User: What is the target, and where on it does the binder sit?

Model: The target is RmbA from Enterobacteriaceae, possibly just one domain of it. The site spans several strands, a neighbouring helix and nearby loops. All structures and binding outcomes here are computed, not measured.

User: The target sequence is: MLDRHNHLSSGFIFVDFSFPNLRRFTDLQWADSLADSGMHIVLISDRSLTPLANYWILKSNKIQGIIYSDDDDIVQQQKMHRLFTGRLANSKRGRTLNYTEFILLKRFVSGISIQQIVNIDNIDIKKLYVHKLRLENKLGHSIHKIISNIL

The starting design, a 93-residue minibinder, is: SEEEKIDEFVIGLLDYVEEKEKKGEISVSTFKIILRLLAFLVLDSEIAFYAFKTLIKIALKNEKLRKLSFKVVSEKVPKELQEKIYKEVEEEQ

Predicted complex (target, then binder):
Amino acid sequence: MLDRHNHLSSGFIFVDFSFPNLRRFTDLQWADSLADSGMHIVLISDRSLTPLANYWILKSNKIQGIIYSDDDDIVQQQKMHRLFTGRLANSKRGRTLNYTEFILLKRFVSGISIQQIVNIDNIDIKKLYVHKLRLENKLGHSIHKIISNIL
Amino acid sequence: SEEEKIDEFVIGLLDYVEEKEKKGEISVSTFKIILRLLAFLVLDSEIAFYAFKTLIKIALKNEKLRKLSFKVVSEKVPKELQEKIYKEVEEEQ
Repeated sequence: MLDRHNHLSSGFIFVDFSFPNLRRFTDLQWADSLADSGMHIVLISDRSLTPLANYWILKSNKIQGIIYSDDDDIVQQQKMHRLFTGRLANSKRGRTLNYTEFILLKRFVSGISIQQIVNIDNIDIKKLYVHKLRLENKLGHSIHKIISNIL
Repeated sequence: SEEEKIDEFVIGLLDYVEEKEKKGEISVSTFKIILRLLAFLVLDSEIAFYAFKTLIKIALKNEKLRKLSFKVVSEKVPKELQEKIYKEVEEEQ
């Protein structure tokens, strides 16, 4: 759905929320660019991206649900019922990136070095490494590995 | 209404599948998710039944997707509806 040009005035848009597409999901305007008000975005997601997905659920009222490929039938049925009854499909499950971790991820996927981040954000380098470690722990992968998988 | 939301959900899924098919990017795991979602809805929605048939036609073009669709249909869809699906798919070829 990354190249979709036409907007529906209402409806559901499904998005591959995956590591190869990660650069898009650190663009601050991706959800607003994809969907007009009244549209519902559903993320087809890797489980390890749950902390980023949860971040976006808090930031955007357009993101209404997350579907994982390994959800069992009962969980999938419960999610679909919540989507159709007009209830929010998500109580958050699992960890969530905070703003600092999201911005750090965005800078890394843009190719910005640690030294450049120190200069841009005026942050102590020791604190930056702590935030980087927390981000990596939440995502379950090193930044190096994450960046190597971006398309 | 709930029925309108189901219709919109199904239309969104069809748009997604058609776009992925045009790009040759449909993965087996993604197609399985979509089939399972639609199989759940076919008893409650005529448009979901139509969409499910459409996906089966797509699946028949690819050996791995064909096996997947037969498995999902046999496990998730009532037997009399299974027969209707295959008859209509065959007639529309």

The first trial is Y16W, in binder helix 1. The starting design has no reliable placement on the target, so Y16 has no known partners. Give me a call: keep, cut, or indifferent?

Model: Cut; predicted binding worsens. The binder remains unplaced with the larger ring, so contacts cannot explain the drop.

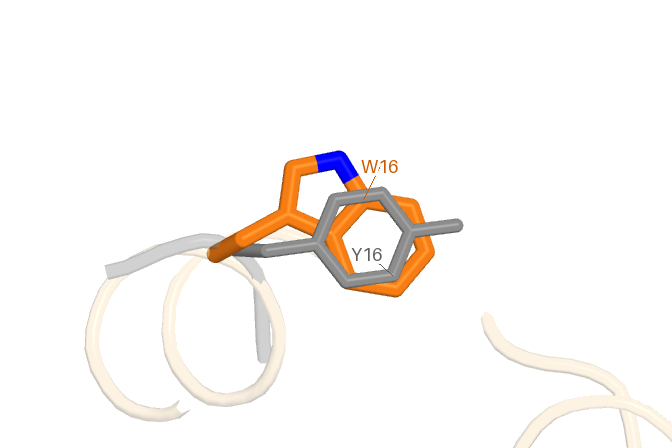
Y16W, with the old binder laid onto the new pose and no target residue near enough to draw; close-ups show the old side chain gray, the new orange and target residues blue. Dashes in these pictures mark polar contacts in a single prediction; the text counts only contacts that most of the models share.

User: Does Y16N, at that same position, favour binding or disfavour it?

Model: The prediction disfavours it. A small polar amide also leaves the placement uncertain, with no contacts to interpret. Y16 stays.

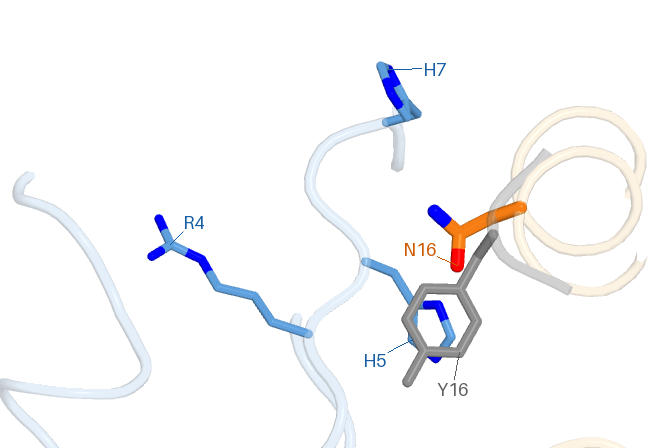
Y16N, with the old binder laid onto the new pose, near target R4, H5 and H7.

User: I85, in binder helix 5, likewise has no known partners. Does I85L reduce predicted affinity?

Model: No, it raises it greatly, and this becomes the best design so far. The binder now has a defined placement, yet L85 makes no consistent contact with the target. The effect is presumably indirect: leucine suits helices better than β-branched isoleucine and may settle the binder's own fold.

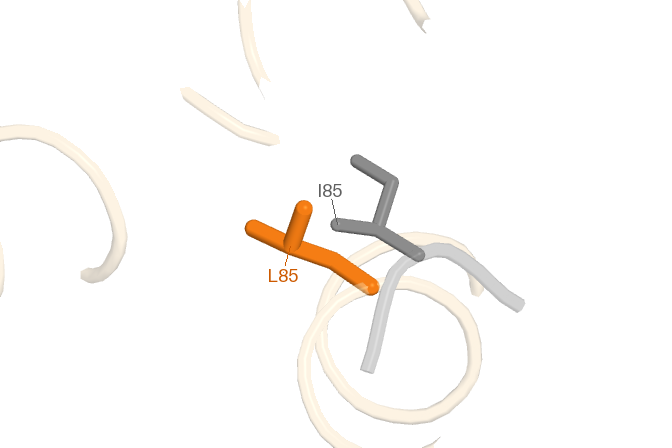
I85L, with no target residue near enough to draw.

User: With I85L carried forward, binder L13 in helix 1 rests against target F14. After L13E, does the binder attach better?

Model: No, it is predicted to attach far less well, and its placement becomes unreliable. A carboxylate is probably a poor substitute for a hydrophobic side chain against a phenyl ring.

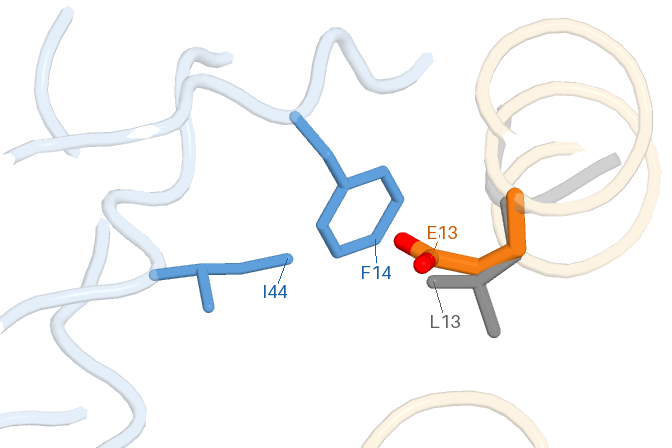
L13E, laid onto the earlier design's pose, with target F14 and I44.

User: What's the binding outcome of L13V, at the same contact with target F14?

Model: A predicted reduction. Valine still meets F14, and binder R36 gains hydrogen bonds to target Q76 and the D71 backbone, but binder F9 loses target L83. The shorter, branched side chain may fill the space less well, so L13 stays.

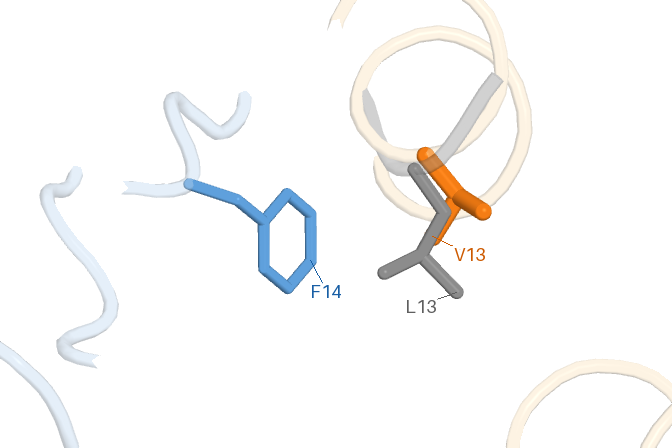
L13V beside target F14.

User: Binder F9, in helix 1, nestles among target F12, F14, M80, L83 and F84. Does F9I make the association less stable?

Model: Yes, much less stable in the prediction. Isoleucine reaches the same residues, and binder I11 picks up target S10. However, binder E8 loses its hydrogen bond to S10 and its contact with target G11, while binder F40 loses target D73. This hydrophobic pocket seems to need the bulk and flat face of a ring.

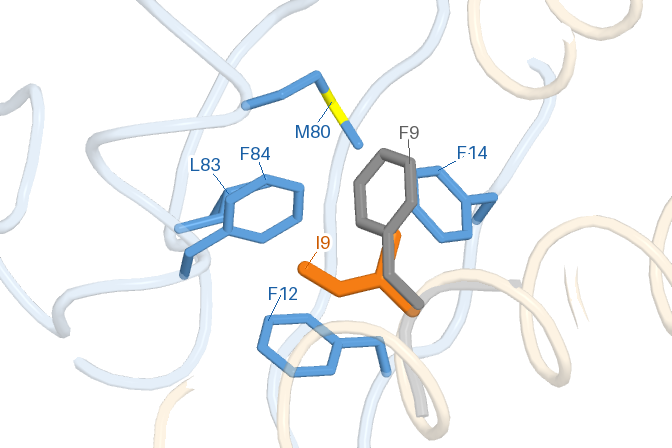
F9I among target F12, F14, M80, L83 and F84.

User: Binder E19, in helix 1, has no lasting contact with the target. Your call on E19R: keep, cut, or indifferent?

Model: Indifferent; predicted binding is flat, and E19 stays. Arginine hydrogen-bonds to the backbone of target F14, and binder K5 to target H40. Such bonds may only just repay the cost of displacing water and ordering long side chains.

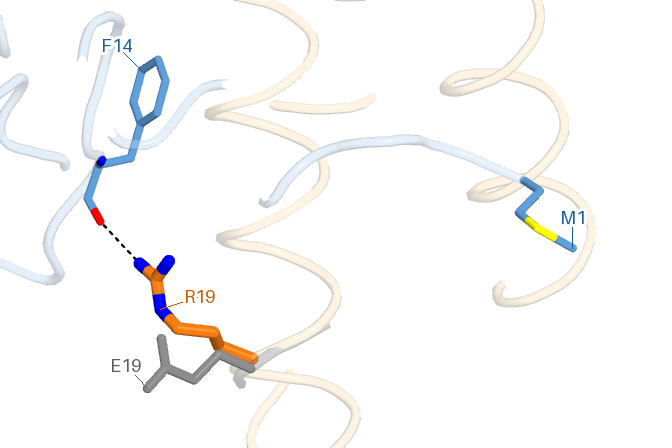
E19R with target M1 and F14.

User: Binder K76, in helix 4, forms a salt bridge with target D73. Does K76E favour binding or disfavour it?

Model: The prediction strongly disfavours it. Glutamate puts a negative charge next to D73, likely turning attraction into repulsion. Binder K5 gains a hydrogen bond to the target L83 backbone, but binder E8 loses target F12 and binder F40 loses D73.

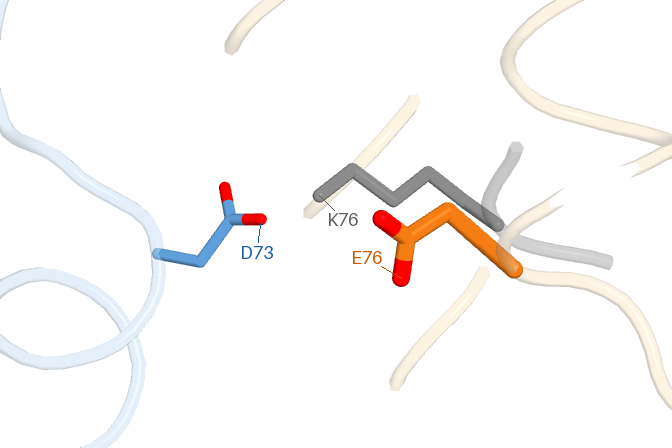
K76E beside target D73.

User: Back to binder F9, in its pocket between the target's strand and helix. Does F9T reduce predicted affinity?

Model: Yes, sharply, and the binder no longer has a dependable placement. Small and partly polar, threonine probably leaves much of the pocket empty.

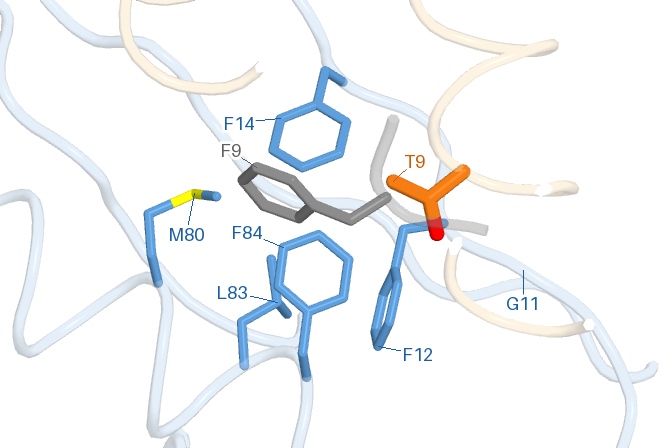
F9T with target G11, F12, F14, M80, L83 and F84.

User: L13D changes the binder leucine that lies against target F14. Does the binder attach better afterwards?

Model: No, predicted attachment is far weaker, and the placement turns uncertain. Like glutamate, aspartate brings charge to a nonpolar contact, and it is also a poor helix former.

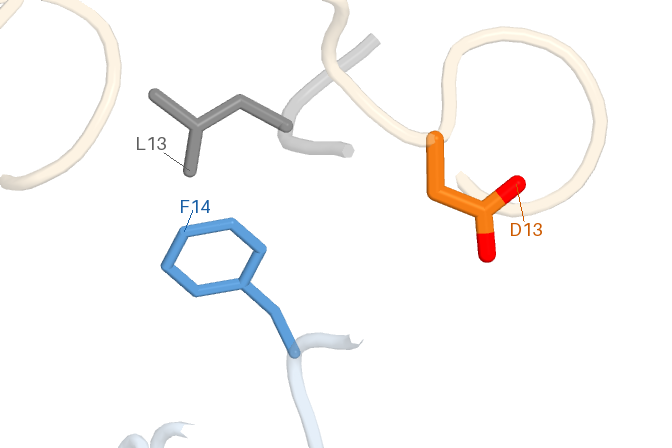
L13D, laid onto the earlier design's pose, with target F14.

User: Binder R36, in helix 2, also makes a salt bridge with target D73. What's the outcome of R36Q?

Model: A reduction in predicted binding. Glutamine only grazes target D73 and Q76. Being shorter and neutral, it cannot keep the bridge, which suggests that positive charge matters here as it does at binder position 76.

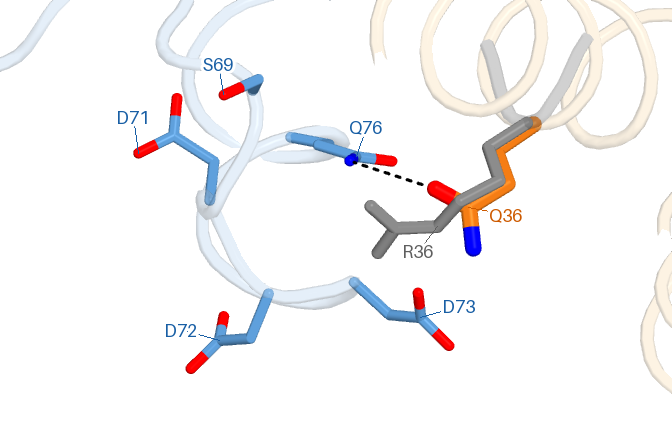
R36Q with target S69, D71, D72, D73 and Q76.

User: F9E replaces the binder ring held by target F12, F14, M80, L83 and F84. Does the association become less stable?

Model: Yes, it is predicted to be far less stable, with no trustworthy placement left. Burying a charge among those nonpolar side chains would be costly, on top of losing the ring. F9 stays.

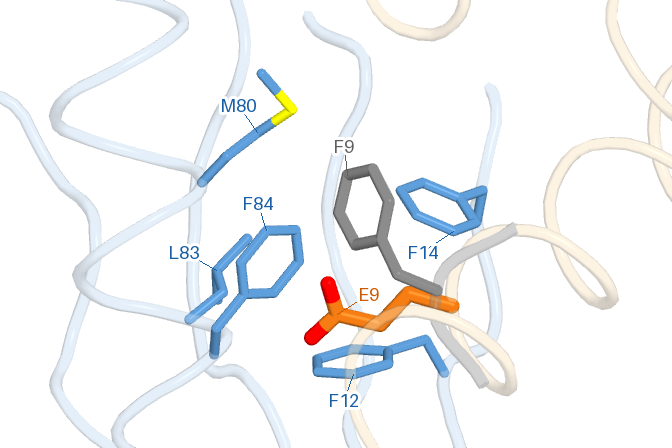
F9E, laid onto the earlier design's pose, with target F12, F14, M80, L83 and F84.

User: Binder F40, in helix 2, lies along target D73, Q77 and M80. Keep, cut, or indifferent on F40Y?

Model: Cut; predicted binding worsens. Tyrosine retains Q77 and M80 but not D73. Binder L41 loses M80, while binder R36 gains a hydrogen bond to the target D71 backbone. The added hydroxyl finds no hydrogen-bond partner on the target and may nudge the ring aside.

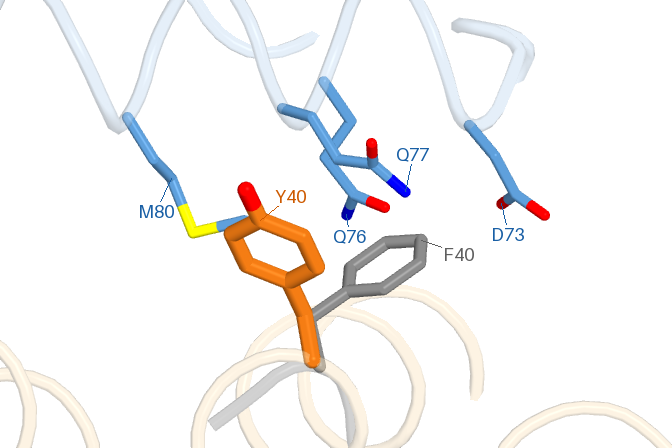
F40Y with target D73, Q76, Q77 and M80.

User: Binder L37, also in helix 2, touches target Q76 and M80. Does L37M favour binding or disfavour it?

Model: The prediction favours it, making I85L/L37M the best design so far. Methionine keeps both partners and also reaches target I67, probably because its longer, flexible chain extends further into the hydrophobic surface. Binder R36 bonds to the target D71 backbone, while binder F40 loses D73 and binder L41 loses M80. Those shifts also accompany F40Y, so the reach to I67 is the likelier source of the gain.

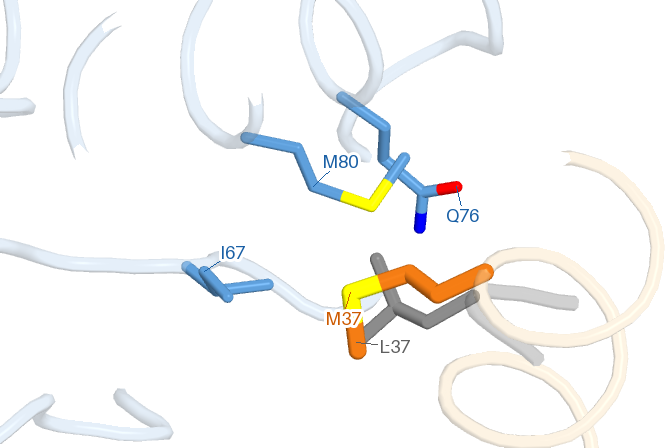
L37M with target I67, Q76 and M80.

User: Binder E2, at the start of helix 1, leans on target F84. Does E2Q reduce predicted affinity?

Model: No, it leaves it about as is, and the mutation is not carried forward. Glutamine makes the same contact with F84, so the charge seems to matter little here.

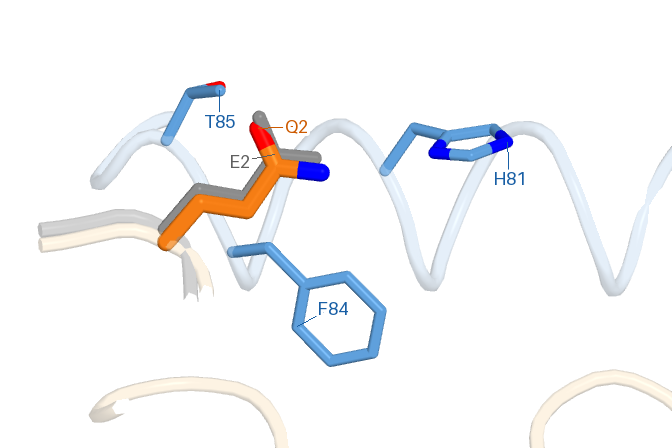
E2Q with target H81, F84 and T85.

User: Binder L41, in helix 2, also contacts target F84. After L41T, does the binder attach better?

Model: No, it is predicted to attach less well. Threonine still touches F84, binder K5 gains target F12, and the backbone of binder I33 hydrogen-bonds to target Q76. The list of contacts does not explain the loss, though a smaller, more polar side chain plausibly covers F84 less well.

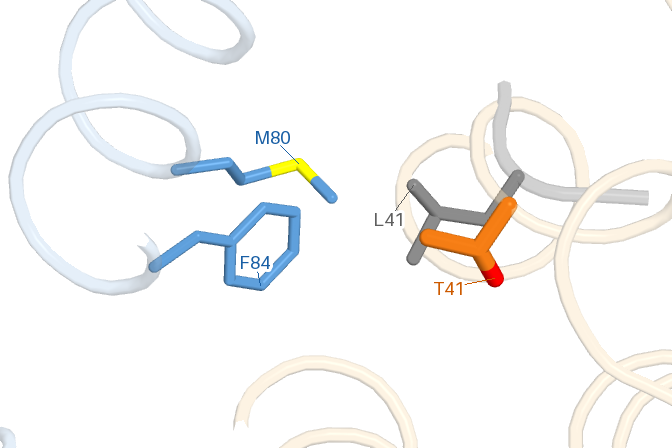
L41T with target M80 and F84.

User: What's the binding outcome of E2Y, replacing the binder glutamate that touches target F84?

Model: A predicted improvement, so E2Y joins the best design so far. Tyrosine lies against target H81, F84 and T85 and hydrogen-bonds to H81. Binder K5 gains target F12, and binder L41 regains target M80. Since glutamine changes little here, the benefit probably comes from the broad ring and its hydrogen bond rather than from removing charge.

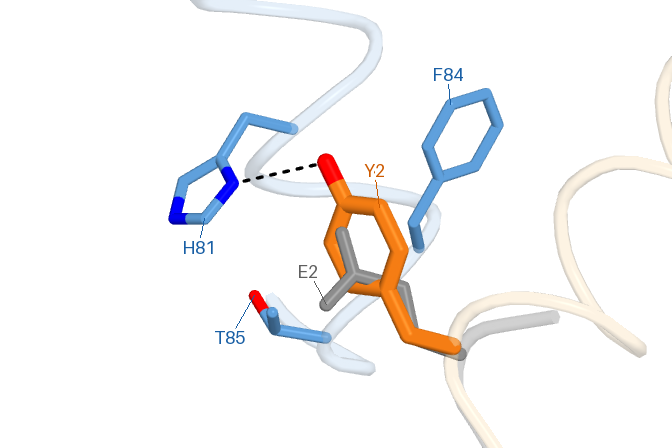
E2Y with target H81, F84 and T85.

User: L13Y replaces the binder leucine against target F14. Does it make the association less stable?

Model: Yes, the modelled association is much less stable, and the binder's placement becomes doubtful. Tyrosine may be too bulky or too polar for this spot. With valine and both acids also faring worse, the position appears to need leucine's size as well as its hydrophobicity.

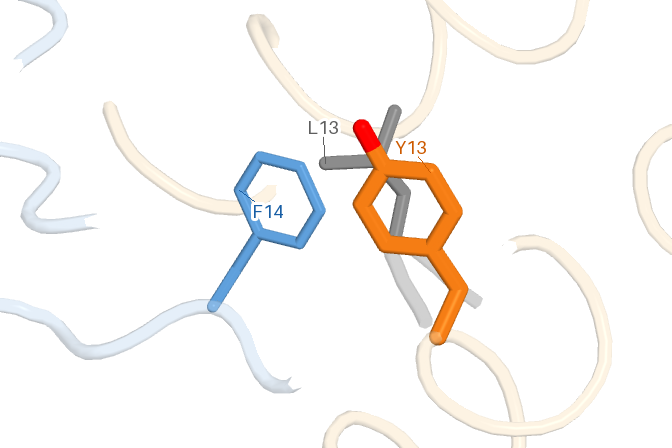
L13Y beside target F14.

User: Which design is best overall?

Model: E2Y/L37M/I85L, which has a confidently modelled interface and is predicted to bind far better than the start. Its sequence is: SYEEKIDEFVIGLLDYVEEKEKKGEISVSTFKIILRMLAFLVLDSEIAFYAFKTLIKIALKNEKLRKLSFKVVSEKVPKELQEKLYKEVEEEQ

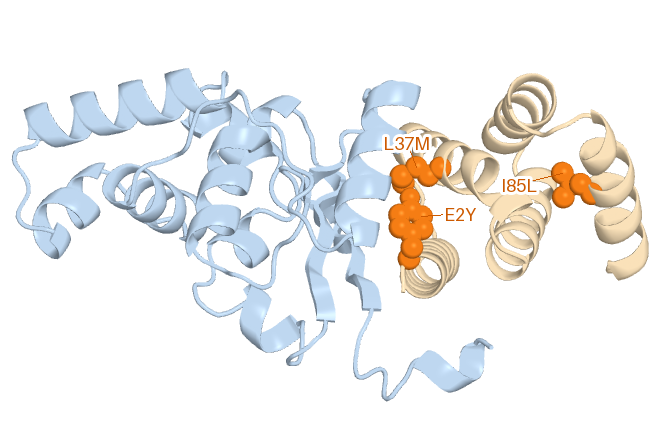
The final complex, with the target pale blue, the binder pale orange and side chains that differ from the start as orange spheres.

User: What does this target want from a binder?

Model: The predictions favour a hydrophobic core spanning the target's strands and helix. Binder position 9 calls for phenylalanine in the pocket of target F12, F14, M80, L83 and F84, and position 13 for leucine against F14. On binder helix 2, they favour M37 reaching target I67, F40 along target Q77 and M80, and L41 against M80 and F84.

At the edges, they favour positive charge from binder R36 and K76 beside target D73, and tyrosine at binder position 2 over target H81, F84 and T85. Binder Y16 ends up against target F14, V15, D16 and I44, though its replacements were tried only before the binder had a defined placement. Away from the interface, leucine is preferred to isoleucine at binder position 85.

The predictions argue against acids at binder positions 9, 13 and 76, smaller side chains at 9, 13 and 41, tyrosine at 13 or 40, and losing the charge at 36. An extra hydrogen bond alone, as with E19R, need not improve predicted binding.